A nanobody against a DUF7344 domain from Halomicroarcula

A protein surface that mixes charged side chains with small nonpolar ones poses a problem for a binder, which must shield the greasy parts from water without burying a charge that has no partner. The largely helical site on this target, a DUF7344 domain-containing protein from Halomicroarcula, was such a surface. All structures, and all gains and losses in binding, were computational estimates rather than measurements.

Target sequence: MSNTTTVRSDGWGELAHLSANERYRLLASDRRRVLLDALKETTVPTALASLATEVAAREEGVDAGDDEAVERVAVTLHHNHLPRMEDADLLRYDATTNCVVAESVSME

Starting nanobody: QVQLQESGGGLVAAGGSLRLSCAASGNTFNIINMGWYRQAPGKERELVASISKRGITDYADSVKGRFTISRDNAKNTVYLAMASLKPEDTAVYYCAAVERTSPSRLFSDLKLSSYWGQGTQVTVSS

This is the structural model for those sequences.
Amino acid sequence: MSNTTTVRSDGWGELAHLSANERYRLLASDRRRVLLDALKETTVPTALASLATEVAAREEGVDAGDDEAVERVAVTLHHNHLPRMEDADLLRYDATTNCVVAESVSME
Amino acid sequence: QVQLQESGGGLVAAGGSLRLSCAASGNTFNIINMGWYRQAPGKERELVASISKRGITDYADSVKGRFTISRDNAKNTVYLAMASLKPEDTAVYYCAAVERTSPSRLFSDLKLSSYWGQGTQVTVSS
Repeated sequence: MSNTTTVRSDGWGELAHLSANERYRLLASDRRRVLLDALKETTVPTALASLATEVAAREEGVDAGDDEAVERVAVTLHHNHLPRMEDADLLRYDATTNCVVAESVSME
Repeated sequence: QVQLQESGGGLVAAGGSLRLSCAASGNTFNIINMGWYRQAPGKERELVASISKRGITDYADSVKGRFTISRDNAKNTVYLAMASLKPEDTAVYYCAAVERTSPSRLFSDLKLSSYWGQGTQVTVSS
């Protein structure tokens, strides 16, 4: 619980612009932590479907071969997690095209 | 095309309750998720609650235990029961629906389209 010695290397150095409370709330969601890690390994633009598949593959308890399960992940990214991260200035999500089109981690 | 009509907003005292409804009409066969967002003055729109066609729910942490989303599939209508309302719940509440518009059954072709209602005001007085 106090895994604070490598917060920037374990989390996101780009989170430094957020207050400590904002960082904590953003990182409290297991799915959002997985999404953040997945985004480090992608280039923009990247499709929602690709992100949902990657998140599902990394999560315990989600069968990434089950299209319905991955679809539910995609809906949560679309409606909840990507908008939340956009509000935190970590990315820009185009909900019309279902693409993350900019990232502060890999792009500015 | 899908149209969403919200209703049920209004003014309520802190600690009170409201029930929002959102009826979807048009070509609703491929709607896979419906839910509610809210936007307070000067803030970004945020998810409040959503429910899948199969009844799986997702809630914002700030409303868990106080709000309940439910769905009547026969009427293509979702409801948000809001209890223990606080002044910070004051916002315009927007219904949203997600349609799967994918060109094929392959998951790599997944496309989602969103539809939004016009919004309904909820004001919680202290």

Numbering ran sequentially along each chain, not by an antibody convention. Every substitution was in the binder, and each mutant was made from and compared with the reference, the best design up to that point.

The first mutant combined A96K and R100N in CDR3. Ala96 had grazed the target's His79, and Arg100 had formed a salt bridge with its Glu71. The substitutions greatly reduced predicted affinity. No reliable model of the complex emerged, so a lost charge pair and crowding by the long lysine were only possible explanations.

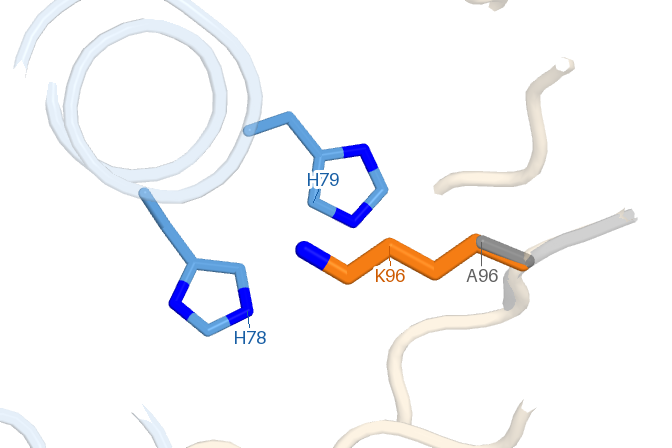
A96K laid onto the earlier design's pose near target His78 and His79, with the old side chain gray, the new one orange and target residues blue. In every panel, a dashed line is a polar contact in that particular model; some don't hold up in repeat predictions, and the text doesn't count them.

L110F and S114T also lay in CDR3, where Leu110 had rested on the target's Ala49 and Ser114 had hydrogen-bonded to its His78. For predicted binding, the pair was beneficial, and this mutant became the reference. Phe110 spread across the target's Ala49, Val70 and Ala74, while the binder's Phe107 withdrew from Ala49 and Val70. Thr114 packed against the target's His79 and hydrogen-bonded to it; the binder's Tyr37 gained a hydrogen bond there too, although its Val98 lost contact. Fuller nonpolar coverage and the new hydrogen bonds may both have helped.

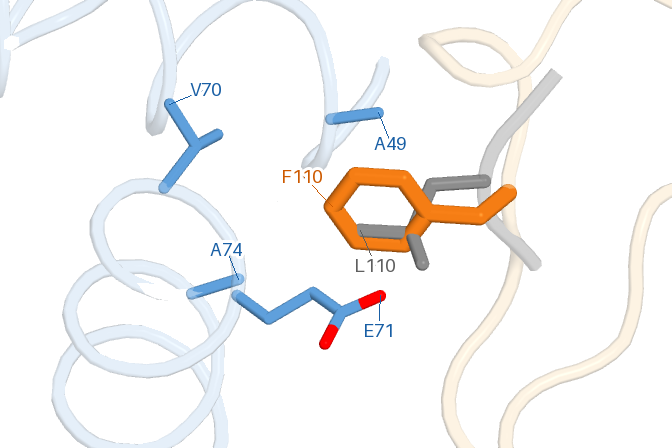
L110F beside target Ala49, Val70, Glu71 and Ala74.

F107I replaced a CDR3 ring that now lay against the target's Asp67. Predicted binding went up, and the substitution was carried forward. Ile107 touched the same aspartate, so the contacts did not explain the gain.

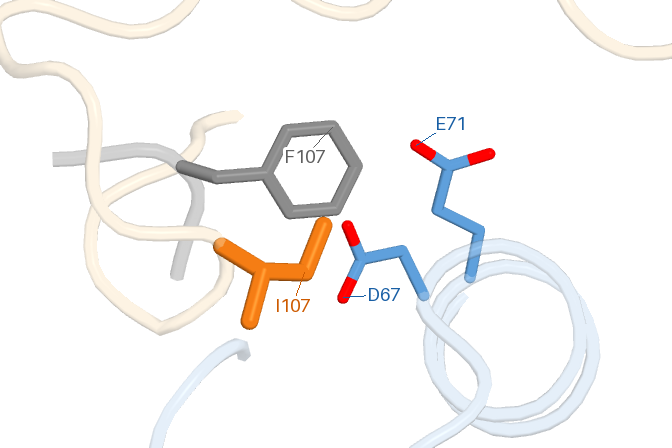
F107I beside target Asp67 and Glu71.

The next mutant carried S52H in CDR2 with R100K and L106S in CDR3. Of the old residues, only Arg100 had steadily touched the target, packing and pairing with Glu71. Set against the reference, the mutant was predicted to bind tighter, and took its place. His52 lay against the target's Glu68, Glu71 and Arg72 and hydrogen-bonded to Glu71. Lys100 preserved the salt bridge, Ser106 made no lasting contact, and the binder's Leu112 gained packing on the target's His78. A polar ring plausibly suited this charged patch, but its contribution was not isolated.

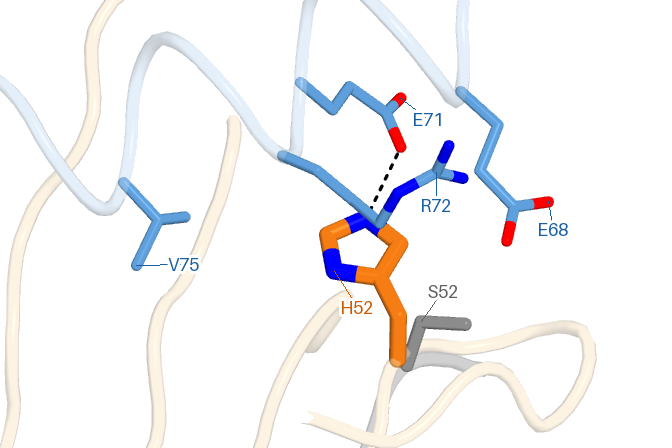
S52H among target Glu68, Glu71, Arg72 and Val75.

N33D altered a CDR1 asparagine that sat on the target's Val75. With this substitution, the complex was expected to form less readily. Asp33 kept the contact, but probably paid for placing a negative charge against a nonpolar side chain on an already acidic helix.

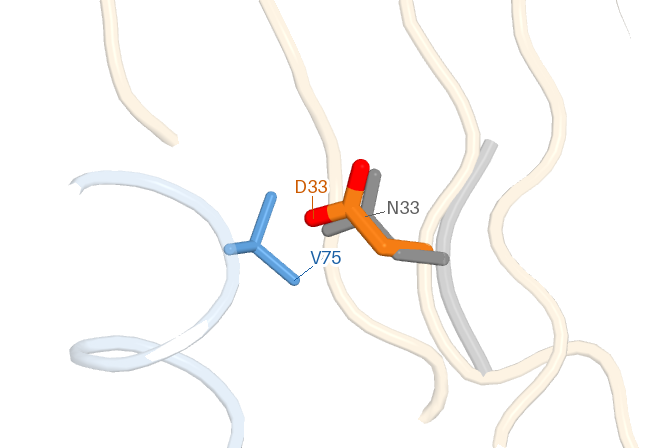
N33D beside target Val75.

F110Q exchanged the CDR3 ring covering the target's Ala49, Val70 and Ala74 for an amide. The predicted outcome was a large loss of binding. Gln110 only brushed the target's Ala49 and Asn98, and the binder's Leu112 left His78. New contacts from the binder's Ile107 to Ala49 and its Lys111 to the target's Thr96 backbone did not compensate. The small nonpolar side chains of this patch evidently needed a hydrophobic cover.

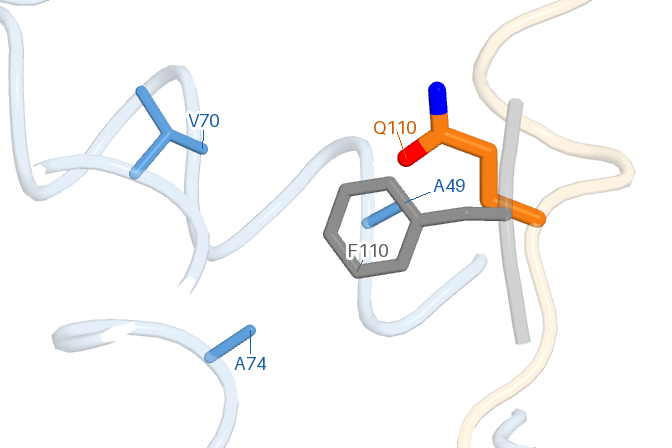
F110Q beside target Ala49, Val70 and Ala74.

N33D was then paired with T101I in CDR3. Asn33 had contacted the target's Val75, whereas Thr101 had no steady partner. The substitutions reduced predicted affinity. Asp33 remained on Val75 and Ile101 found no partner either, so the aspartate alone could have accounted for the result.

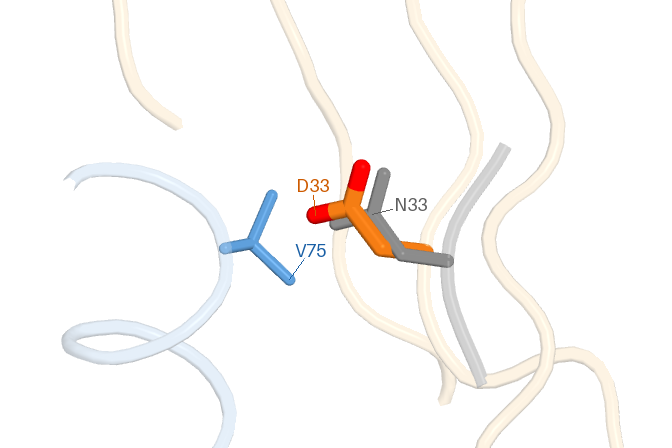
N33D next to target Val75.

Another mutant joined N33D, over the target's Val75, with I56Y in CDR2, where the isoleucine had leaned on the target's Arg72. As far as modelled binding went, this was severely detrimental. Both new residues kept those contacts, but the binder's His52 stopped packing on Glu71. Since the loss exceeded that with N33D alone, the bulky tyrosine probably added a cost, perhaps by disturbing its CDR2 neighbor.

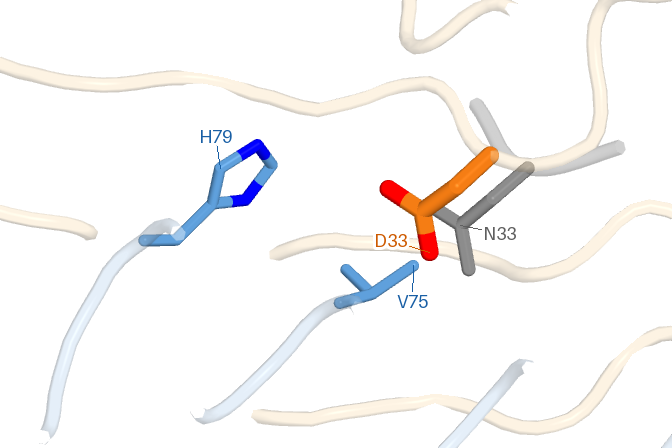
N33D with target Val75 and His79.

F29A in CDR1 came with K53S and I56Y in CDR2. Phe29 had no regular target contact, Lys53 had formed a salt bridge with the target's Glu71, and Ile56 had lain on its Arg72. Computed binding went down sharply. Neither Ala29 nor Ser53 engaged the target, and although Tyr56 stayed on Arg72, the binder's His52 again lost its packing on Glu71. That repetition cast suspicion on the tyrosine, though the missing salt bridge could also have mattered.

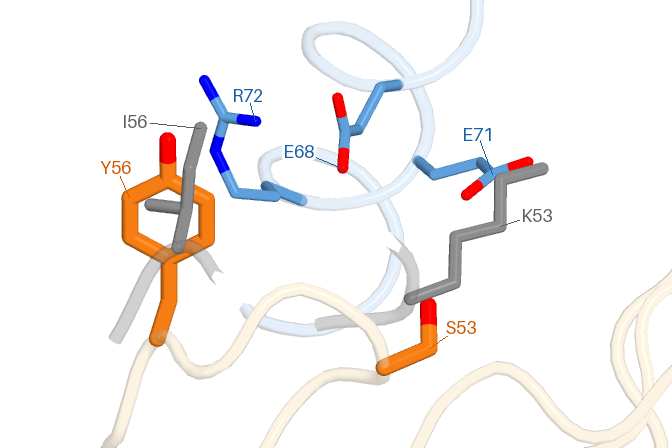
I56Y and K53S near target Glu68, Glu71 and Arg72.

I56V, S108I and F110H spanned CDR2 and CDR3. On the target, Ile56 had touched Arg72, Ser108 had skimmed Ala49, and Phe110 had covered Ala49, Val70 and Ala74. The mutant was predicted to bind far more weakly than the reference. It could not be placed on the target with confidence. A polar histidine over the nonpolar patch was a plausible cause, by analogy with glutamine, but the three effects could not be separated.

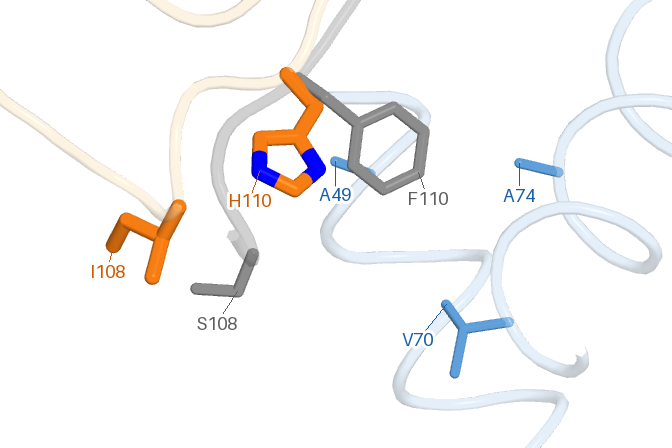
F110H and S108I near target Ala49, Val70 and Ala74.

I32L in CDR1 was combined with F110I and T114A. Ile32 had packed on the target's Glu71, Phe110 on its nonpolar patch, and Thr114 on its His79, with a hydrogen bond. With these substitutions, the complex was expected to form much less readily. There was no trustworthy structure to inspect, but alanine could not supply that hydrogen bond, and isoleucine may have covered less than the ring.

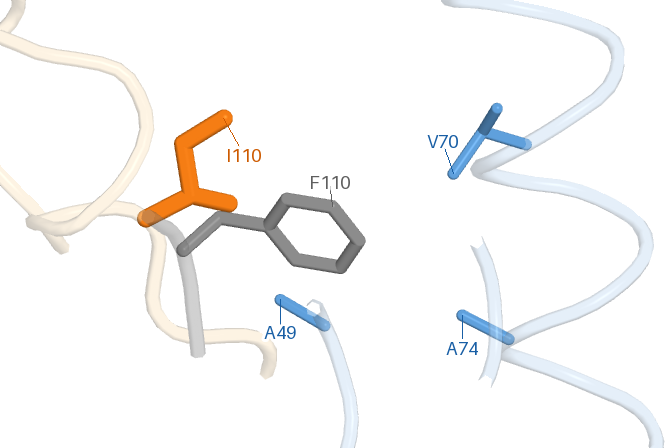
F110I laid onto the earlier design's pose beside target Ala49, Val70 and Ala74.

K53N, I56H and F110Y altered the binder's contacts with the target's Glu71, Arg72 and nonpolar patch, respectively. The computed result was a major loss of binding. Asn53 scarcely reached Glu71, His56 remained on Arg72, and Tyr110 retained Ala49 and Ala74 but not Val70. The broken salt bridge and poorer coverage were both likely contributors, so tyrosine itself could not be judged.

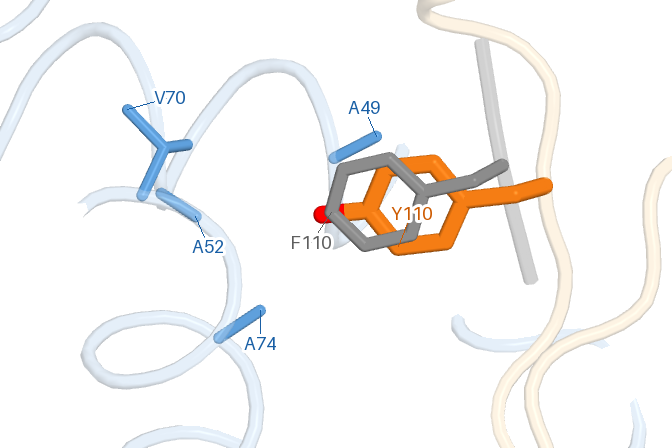
F110Y with target Ala49, Ala52, Val70 and Ala74.

I56P, V98P and T114D replaced residues that had packed on the target's Arg72, Val75 and His79, respectively, with Thr114 also making a hydrogen bond. The substitutions cut predicted affinity drastically. No dependable binding arrangement was found. Proline restricts the backbone and lacks an amide hydrogen, so the loops may have been distorted, and the added negative charge may also have hurt.

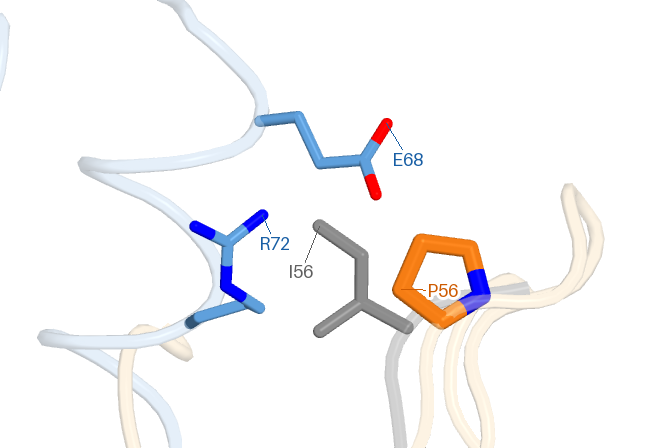
I56P laid onto the earlier design's pose near target Glu68 and Arg72.

R54A shortened a CDR2 arginine that had packed against the target's Glu68 and formed a salt bridge with it. For predicted binding, this was detrimental. Ala54 made only glancing contact with Glu68, and the binder's Leu112 lost its packing on the target's His78. The long, positive side chain had probably been useful beside this run of acidic residues.

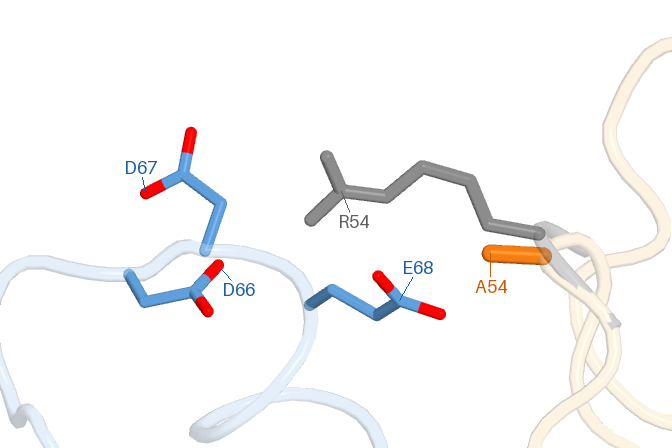
R54A near target Asp66, Asp67 and Glu68.

I32Y and L112F introduced aromatic rings into CDR1 and CDR3. Ile32 had touched the target's Glu71, while Leu112 had nestled among its Leu48, Ala74, Val75 and His78, with a backbone hydrogen bond to its Asn98. Modelled binding fell steeply. The complex was too uncertain to show contacts, but either ring might have been too large for its space.

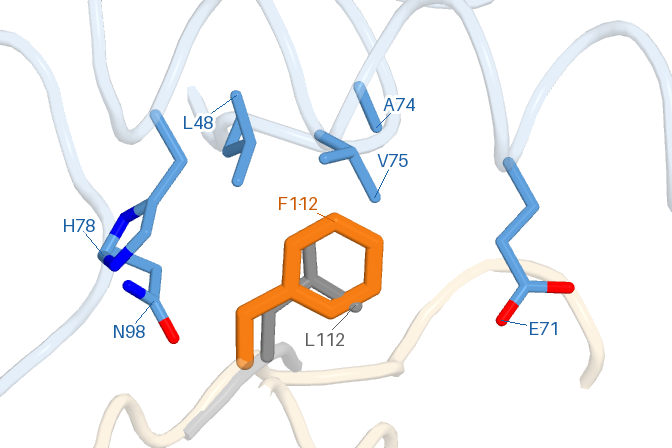
L112F among target Leu48, Glu71, Ala74, Val75, His78 and Asn98.

K100P and L112A changed the CDR3 lysine paired with the target's Glu71 and the leucine seated among its Leu48, Ala74, Val75 and His78. Relative to the reference, the mutant was predicted to bind much more weakly. It too yielded no credible complex. Proline could not form the salt bridge, and alanine would presumably have left the leucine's space underfilled.

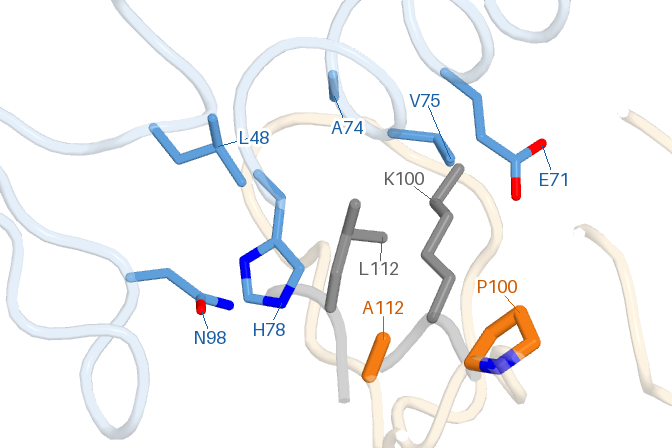
L112A and K100P with target Leu48, Glu71, Ala74, Val75, His78 and Asn98.

The best design overall was therefore the fourth mutant, which carried S52H, R100K, L106S, F107I, L110F and S114T. Its interface was modelled with confidence, and it was predicted to bind far better than the starting nanobody.

Final sequence: QVQLQESGGGLVAAGGSLRLSCAASGNTFNIINMGWYRQAPGKERELVASIHKRGITDYADSVKGRFTISRDNAKNTVYLAMASLKPEDTAVYYCAAVEKTSPSRSISDFKLSTYWGQGTQVTVSS

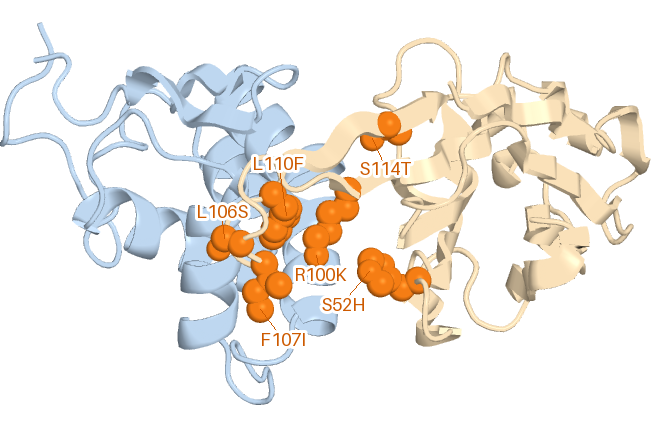
The whole final complex, with the target pale blue, the binder pale orange and side chains that differ from the start as orange spheres.

The predictions favored a hydrophobic center in CDR3, with Phe110 over the target's Ala49, Val70 and Ala74, and Leu112 among its Leu48, Ala74, Val75 and His78. Beside this, they favored positive partners for the target's glutamates: Arg54 for Glu68, and Lys53 and Lys100 for Glu71, supported by the polar ring of His52. The binder's Thr114 and Tyr37 supplied hydrogen bonds to the target's His79, and its Ile56 packed on Arg72. Isoleucine was preferred to phenylalanine at binder position 107, for unclear reasons.

Single substitutions argued most directly against a polar residue like glutamine at binder position 110, a negative charge at 33 and trimming the arginine at 54. More tentatively, because they were tested only in combination, the predictions disfavored tyrosine at 56, resizing Leu112, removing either lysine's charge and putting proline at contact positions.